# Shaping a nanobody against an addiction module antitoxin

An aspartate sits on a helix of this target, an acidic side chain right next to a phenylalanine. The protein is an addiction module antitoxin from unclassified Acidobacteriota, and the sequence may be just one domain of it.

Target: MLLYEVRIAASADKELAGLPRMLRERIIEKFDEISKDPRGTDSKKLDDAIYRVRVGDYRIVYHVNDAKRIVLVTRIRHRREVYRRS

Starting nanobody: QVQLVETGGGLVQAGGSLRLSCAASGSIESIKAMGWFRQAPGKEREFVATINLEYGSTYYADSVKGRFTISRDNGKNMVYLQMHSLKPEDTAIYYCAAGKSNVVRFAVTFDYWGQGTQVTVSS

The predicted pose of the binder on its target:
């Protein structure tokens, strides 16, 4: 019963810290779910080892390394933020 | 509501040891993780070590791995940081933290914080 270690890229950490408290709490609850199962029924595979979940109007993008049991959260973006597509 | 109180800080020579204790009180049944962060003057608070209280998994910063050990008592109300082979760069205020999430490396995921205890390592 090993959890995945959830890590947050610096840019995603700043995005999270800037959100209203109630939304931050919901997103942290989602991180907890991801640590237990990064491929839950609410996840969407975007590419090899890259997944997305939604919390309200926000999308959380993360990378999964099964061998190291690490999840890296790289984006936390409002669904209507459309520039910086790389 | 959870309160955290750190004890065990002090002045120690390089190569020495200290043991920090964190006593938790209040509504501790909701806590899933506890641990330690530290902050040196002029620097950002950094992760040191945490323990998942549900599964017992431990996590350490690379800078302390092999020298520091995090442990807990029976239940969720006491967490310890045993520090060995202390170096001057370990000098910082050490904060106990507790959170309702299993996510364990980032300060933003911790809901409760102690007042901190000073650890000073002289050469």

Every effect described here is computed from predicted structures, with nothing measured. Numbering runs sequentially along each chain, without an antibody scheme.

That aspartate is the target's Asp32. Initially, the binder's CDR3 hydrogen-bonds to it through Asn102, forms a salt bridge from Arg105 to the target's strand residue Glu5, and rests hydrophobic side chains against both strand and helices. CDR2 reaches the target's N-terminus. Each trial modifies the template, meaning the best design so far.

## Trial 1: p.Leu53Trp/p.Asn102Leu

This pair is predicted to bind more weakly. In the template, Leu53 of CDR2 has no steady contact, while Asn102 touches the target's Leu3 and hydrogen-bonds to Asp32. The variant has no reliable pose, so either the added bulk or the lost amide could be responsible.

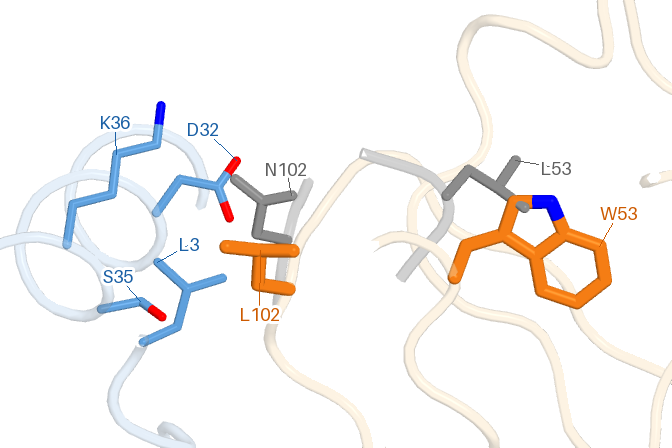
p.Leu53Trp/p.Asn102Leu near target Leu3 and Asp32, with old side chains gray, new ones orange and target residues blue. Here and below, any dashes link polar atoms that lie close in one sampled model; a bond that most other predictions lack is treated as absent in the text.

## Trial 2: p.Asn52Leu/p.Val108Leu/p.Thr109Ser

These replacements are expected to enhance affinity, and they enter the template. Binder Val108 touched only the target's Leu16; the longer leucine also reaches Ala17 and Arg24. Position 52 still grazes target Leu3, position 109 still meets Ile28, and binder Ser101 now leans on Asp32. Wider packing at 108 is a plausible cause, though it is not isolated.

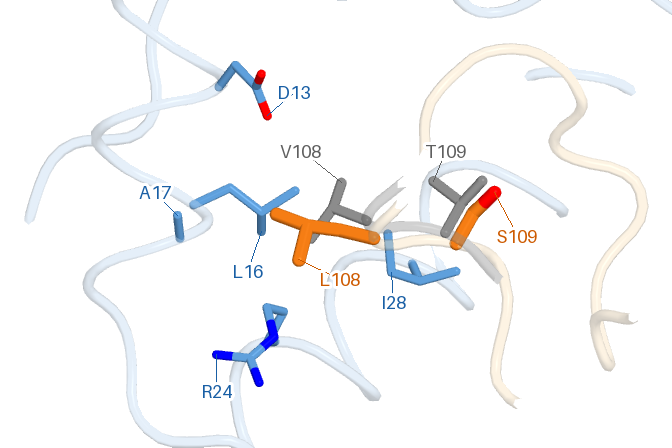
p.Val108Leu/p.Thr109Ser beside target Leu16, Ala17, Arg24 and Ile28.

## Trial 3: p.Tyr55Asp/p.Tyr59His/p.Leu108Tyr

The modelled interaction gets weaker. Asp55 loses the tyrosine's contact with target Leu3, His59 only brushes Glu5, and Tyr108 keeps Ala17 and Arg24 but leaves Leu16. Packing thins at all three positions, so none can be singled out.

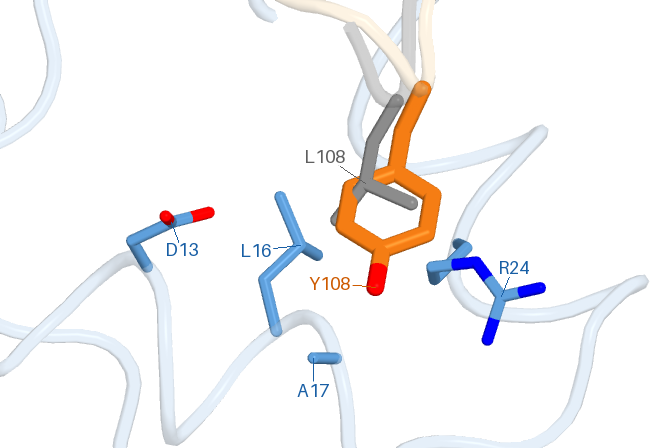
p.Leu108Tyr beside target Leu16, Ala17 and Arg24.

## Trial 4: p.Lys32His/p.Tyr59Lys/p.Arg105Trp

A large predicted loss follows, with no dependable pose. Replacing Lys32 in CDR1 removes a positive charge near the target's Lys36. However, binder Tyr59 and Arg105 both lay against target Glu5, and tryptophan cannot reproduce the arginine's salt bridge, which may matter more.

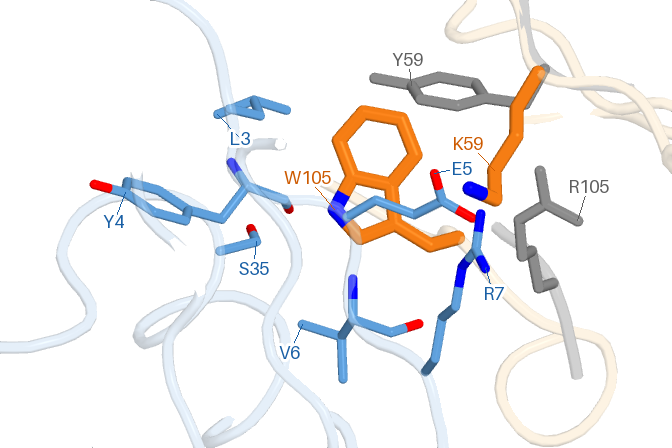
p.Tyr59Lys/p.Arg105Trp laid onto the template's pose, near target Glu5 and Arg7.

## Trial 5: p.Leu108Lys

This single replacement is expected to reduce affinity sharply, and the model cannot place the binder with confidence. The leucine lay against target Leu16, Ala17 and Arg24. Lysine probably suits this patch poorly because it brings a positive charge to nonpolar surface beside an arginine.

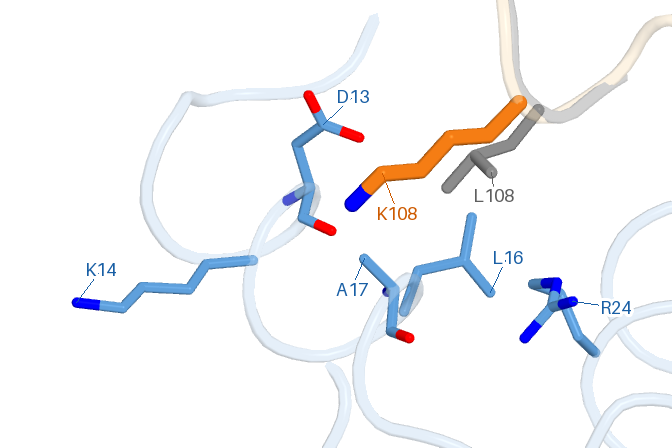
p.Leu108Lys laid onto the template's pose, near target Leu16, Ala17 and Arg24.

## Trial 6: p.Lys32Leu/p.Asn102Ile

The variant is predicted to bind far more weakly and has no trustworthy pose. It removes both the binder's charge near target Lys36 and the amide beside Asp32. Isoleucine branches close to the backbone and might disturb the main-chain hydrogen bond at 102, but the two effects cannot be separated.

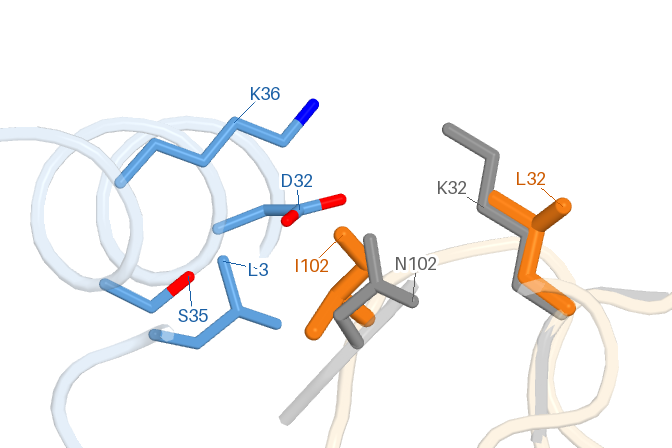
p.Lys32Leu/p.Asn102Ile laid onto the template's pose, near target Asp32 and Lys36.

## Trial 7: p.Asn102Leu

This replacement brings a large predicted gain and joins the template. Leucine gives up the side-chain hydrogen bond to target Asp32, keeps the backbone one, and packs against Leu3, Asp32 and now Lys36. Binder Ser101 picks up a hydrogen bond to Asp32, and binder Lys32, no longer close to Lys36, forms a salt bridge with that aspartate.

The inference is that leucine improves packing while its neighbours satisfy the acid. This casts suspicion on Trp53 in trial 1, although that template also differed.

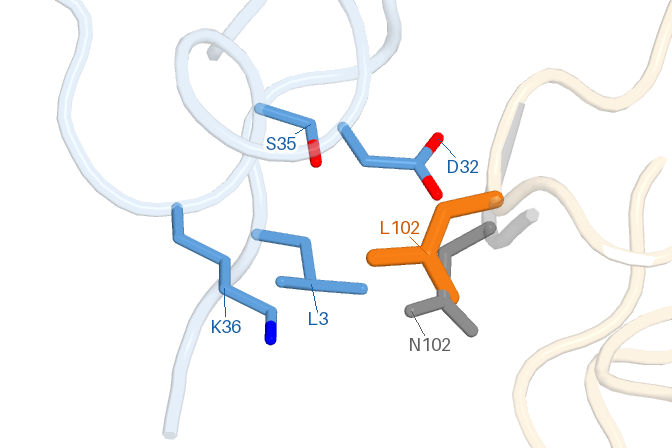
p.Asn102Leu beside target Leu3, Asp32 and Lys36.

## Trial 8: p.Lys32Asp

Reversing this charge makes the modelled interaction much weaker and leaves the pose uncertain. The binder's lysine paired with the target's Asp32, so an aspartate probably trades attraction for repulsion.

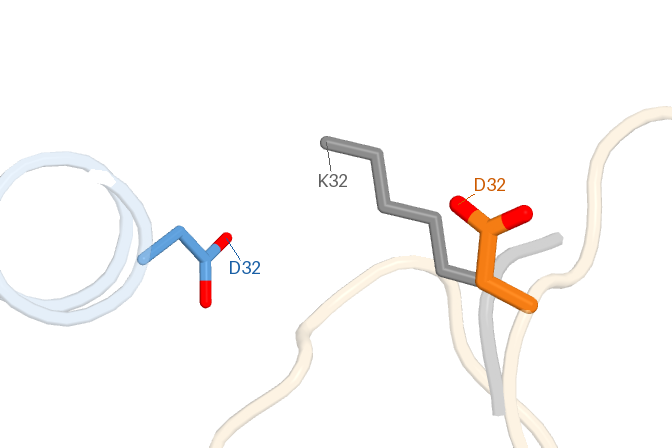
p.Lys32Asp with target Asp32.

## Trial 9: p.Lys32Gly/p.Phe106Val

Affinity is expected to fall steeply. Glycine forfeits the salt bridge to target Asp32. Binder Phe106 spanned target Ile8, Asp13 and Leu16, whereas valine reaches only Ile8. Binder Leu102 also slips off Lys36, though Leu108 regains Leu16. Either replacement could account for the result.

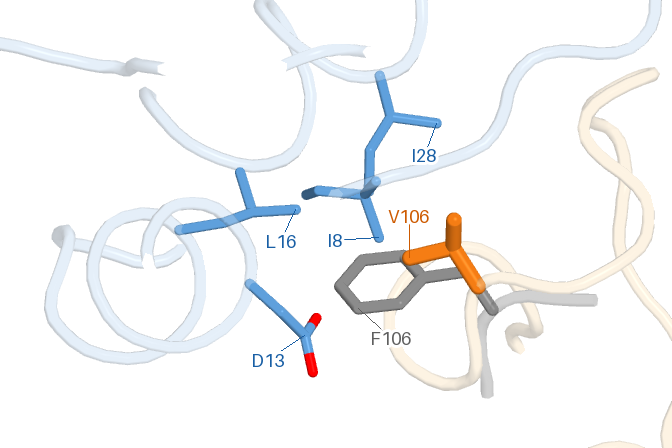
p.Phe106Val beside target Ile8, Asp13 and Leu16.

## Trial 10: p.Leu52His/p.Lys100Tyr/p.Leu102Lys

The prediction is a large loss, without a credible pose. Binder Leu52 and Lys100 had only glancing contacts, with target Leu3 and Asp32 respectively. Lys102 is the likelier culprit, since it puts a positive charge where leucine packed against the target's Lys36.

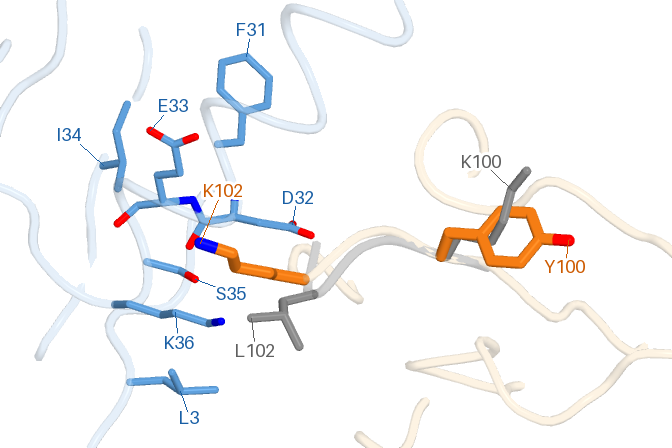
p.Lys100Tyr/p.Leu102Lys laid onto the template's pose, near target Asp32 and Lys36.

## Trial 11: p.Tyr59Phe/p.Leu102Asp/p.Ser109Ile

This combination is predicted to bind much more weakly, and no firm pose emerges. Position 59 loses its hydroxyl near target Glu5, and position 109 grows beside Ile28. An acid at binder position 102, facing the target's Asp32, is a plausible but unisolated cause.

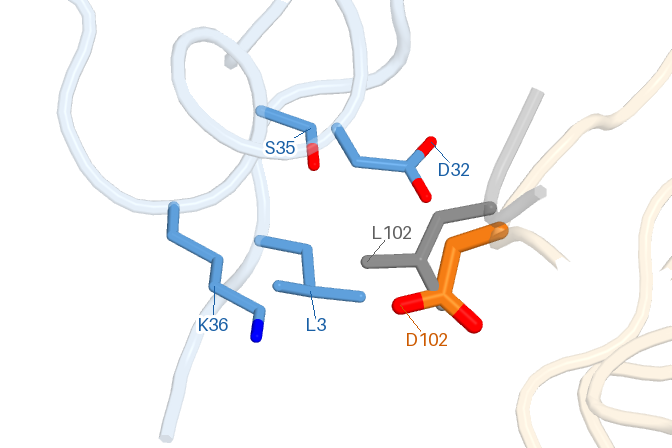
p.Leu102Asp laid onto the template's pose, near target Leu3, Asp32 and Lys36.

## Trial 12: p.Phe106Lys/p.Ser109Thr

The modelled interaction weakens greatly, and the binder adopts a different pose. Position 106 leaves target Ile8, Asp13 and Leu16 for Leu3, with its new charge close to Lys36. Position 109 moves from Ile28 to Leu3. Since the starting design held Thr109 in the original pose, the lysine is the stronger suspect.

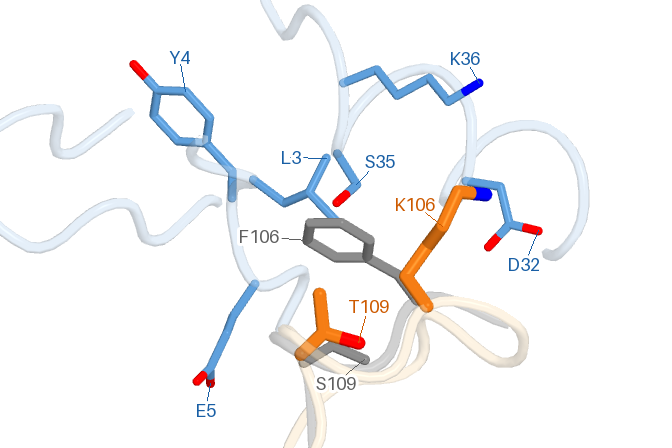
p.Phe106Lys/p.Ser109Thr near target Leu3 and Lys36, with the old binder laid onto the new pose.

## Trial 13: p.Lys32Asn/p.Ser101His

These replacements are expected to reduce affinity substantially. Binder His101 retains a hydrogen bond to target Asp32, adds one to Glu25, and packs against Ile28, Glu29 and Asp32. Yet binder Asn32 makes no steady contact, and Phe106 shifts from target Asp13 and Leu16 towards Phe31. The new contacts apparently fail to repay the lost salt bridge and altered packing.

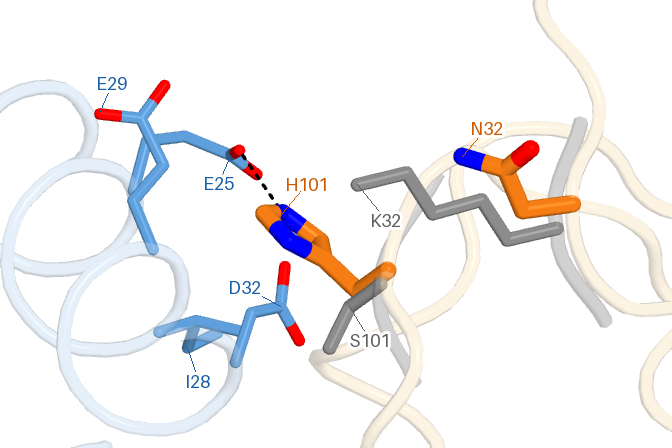
p.Lys32Asn/p.Ser101His with target Glu25, Ile28, Glu29 and Asp32.

## Trial 14: p.Tyr59Phe/p.Leu102Gln/p.Leu108Pro

A steep predicted loss results, and the binder's placement is unresolved. Two packing leucines go at once, one from beside target Leu3 and Lys36, the other from Ala17 and Arg24. Proline may also bend CDR3, and the share due to Phe59, near target Glu5, is unknown.

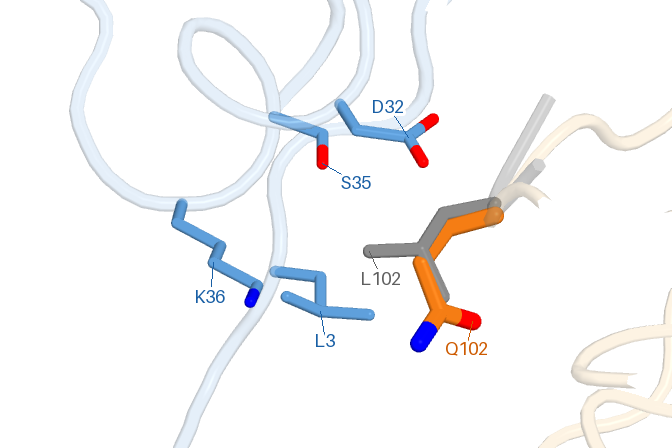
p.Leu102Gln laid onto the template's pose, near target Leu3, Asp32 and Lys36.

## Trial 15: p.Leu102Ser

Serine alone is predicted to weaken binding drastically, leaving no reliable pose. Its backbone could in principle still bond to target Asp32, which suggests that side-chain packing against Leu3, Asp32 and Lys36 matters in its own right.

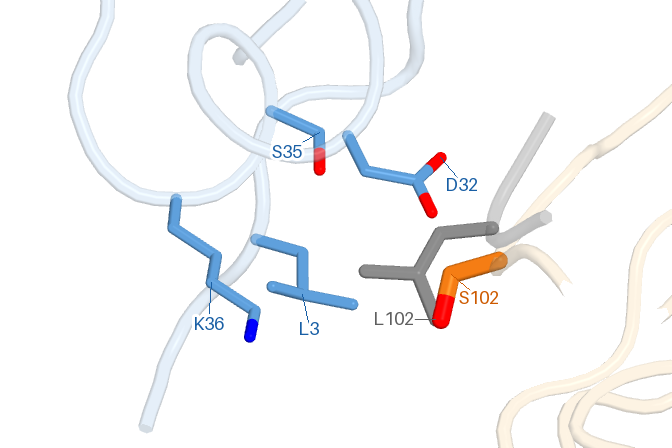
p.Leu102Ser laid onto the template's pose, near target Leu3, Asp32 and Lys36.

## Trial 16: p.Phe106Leu/p.Ser109Thr

This variant is predicted to bind more tightly and becomes the template. Leu106 keeps target Ile8 but releases Asp13 and Leu16, while binder Leu108 takes up Leu16. Thr109, the starting residue restored, still meets Ile28. Binder Asp111 also no longer lies near the target's like-charged Glu25.

These contacts do not clearly explain the gain. Similar shifts occurred with Val106 in trial 9, hinting that Gly32 drove that loss.

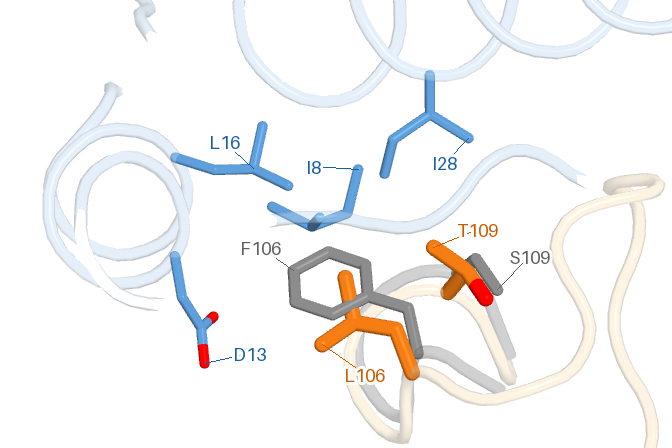
p.Phe106Leu/p.Ser109Thr beside target Ile8, Leu16 and Ile28.

## Trial 17: p.Tyr55Ala/p.Ser101Ala

The modelled interaction becomes far weaker, with no convincing pose. One alanine removes the ring lying against target Met1 and Leu3, and the other removes the hydroxyl beside Asp32. Either or both may be needed.

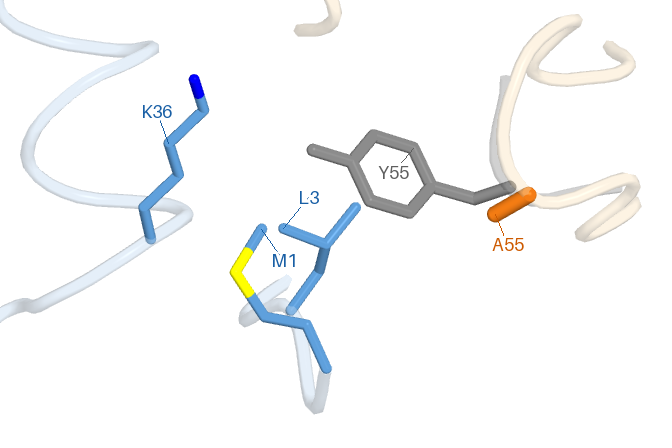
p.Tyr55Ala laid onto the template's pose, near target Met1 and Leu3.

## Trial 18: p.Tyr59Asn/p.Ser101Arg

Expected affinity drops sharply, and the pose is again uncertain. Asparagine offers less surface to target Glu5 than tyrosine did. Arginine could complement the acidic helix, but may be too large where serine bonded to Asp32.

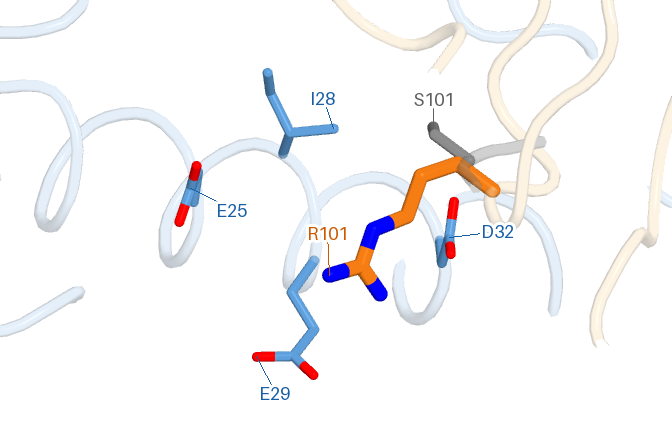
p.Ser101Arg near target Glu25, Glu29 and Asp32.

## Trial 19: p.Lys32His

Histidine gives a predicted loss. The binder's salt bridge to target Asp32 disappears, and no steady contact takes its place. A shorter, mostly neutral side chain seems a poor substitute for lysine here, though it costs less than aspartate did in the earlier template.

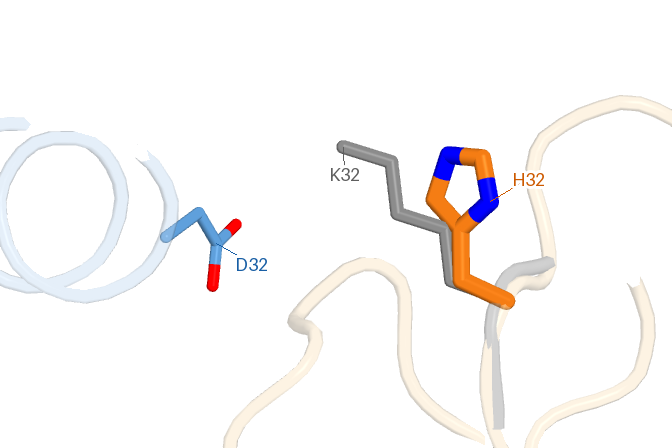
p.Lys32His with target Asp32.

## The resulting design

The best design comes from trial 16 and differs from the start by p.Asn52Leu/p.Asn102Leu/p.Phe106Leu/p.Val108Leu. It is predicted to bind far more tightly, with a confidently modelled interface.

Final nanobody: QVQLVETGGGLVQAGGSLRLSCAASGSIESIKAMGWFRQAPGKEREFVATILLEYGSTYYADSVKGRFTISRDNGKNMVYLQMHSLKPEDTAIYYCAAGKSLVVRLALTFDYWGQGTQVTVSS

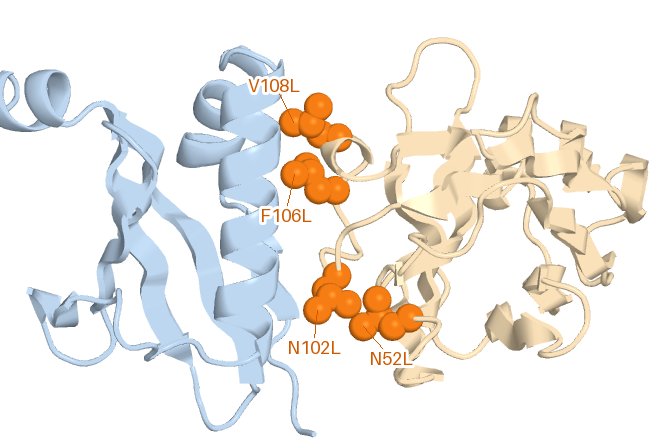
The whole final complex, target pale blue and binder pale orange, with side chains that differ from the start as orange spheres.

## What this target wants

The predictions favor surrounding the target's Asp32 with a salt bridge from binder Lys32, a hydrogen bond from Ser101 and a backbone hydrogen bond from position 102. Leucine is the preferred side chain at 102, packing against target Asp32 and Lys36, and gives the only gain traced to a single replacement.

They also favor uncharged CDR3 side chains along the hydrophobic surface: Val103 on target Phe31, Leu106 on Ile8, Leu108 on Leu16, Ala17 and Arg24, and Thr109 on Ile28. Binder Tyr55 covers target Met1 and Leu3, while Tyr59, Val104 and Arg105 meet Glu5. The tyrosines and arginine look worth keeping, although none was replaced alone.

The clearest things to avoid, by these predictions, are an acid or histidine at binder position 32, serine at 102 and lysine at 108. Charges at 102 or 106 and bulky residues at 101 also look unfavorable, but appeared only alongside other replacements.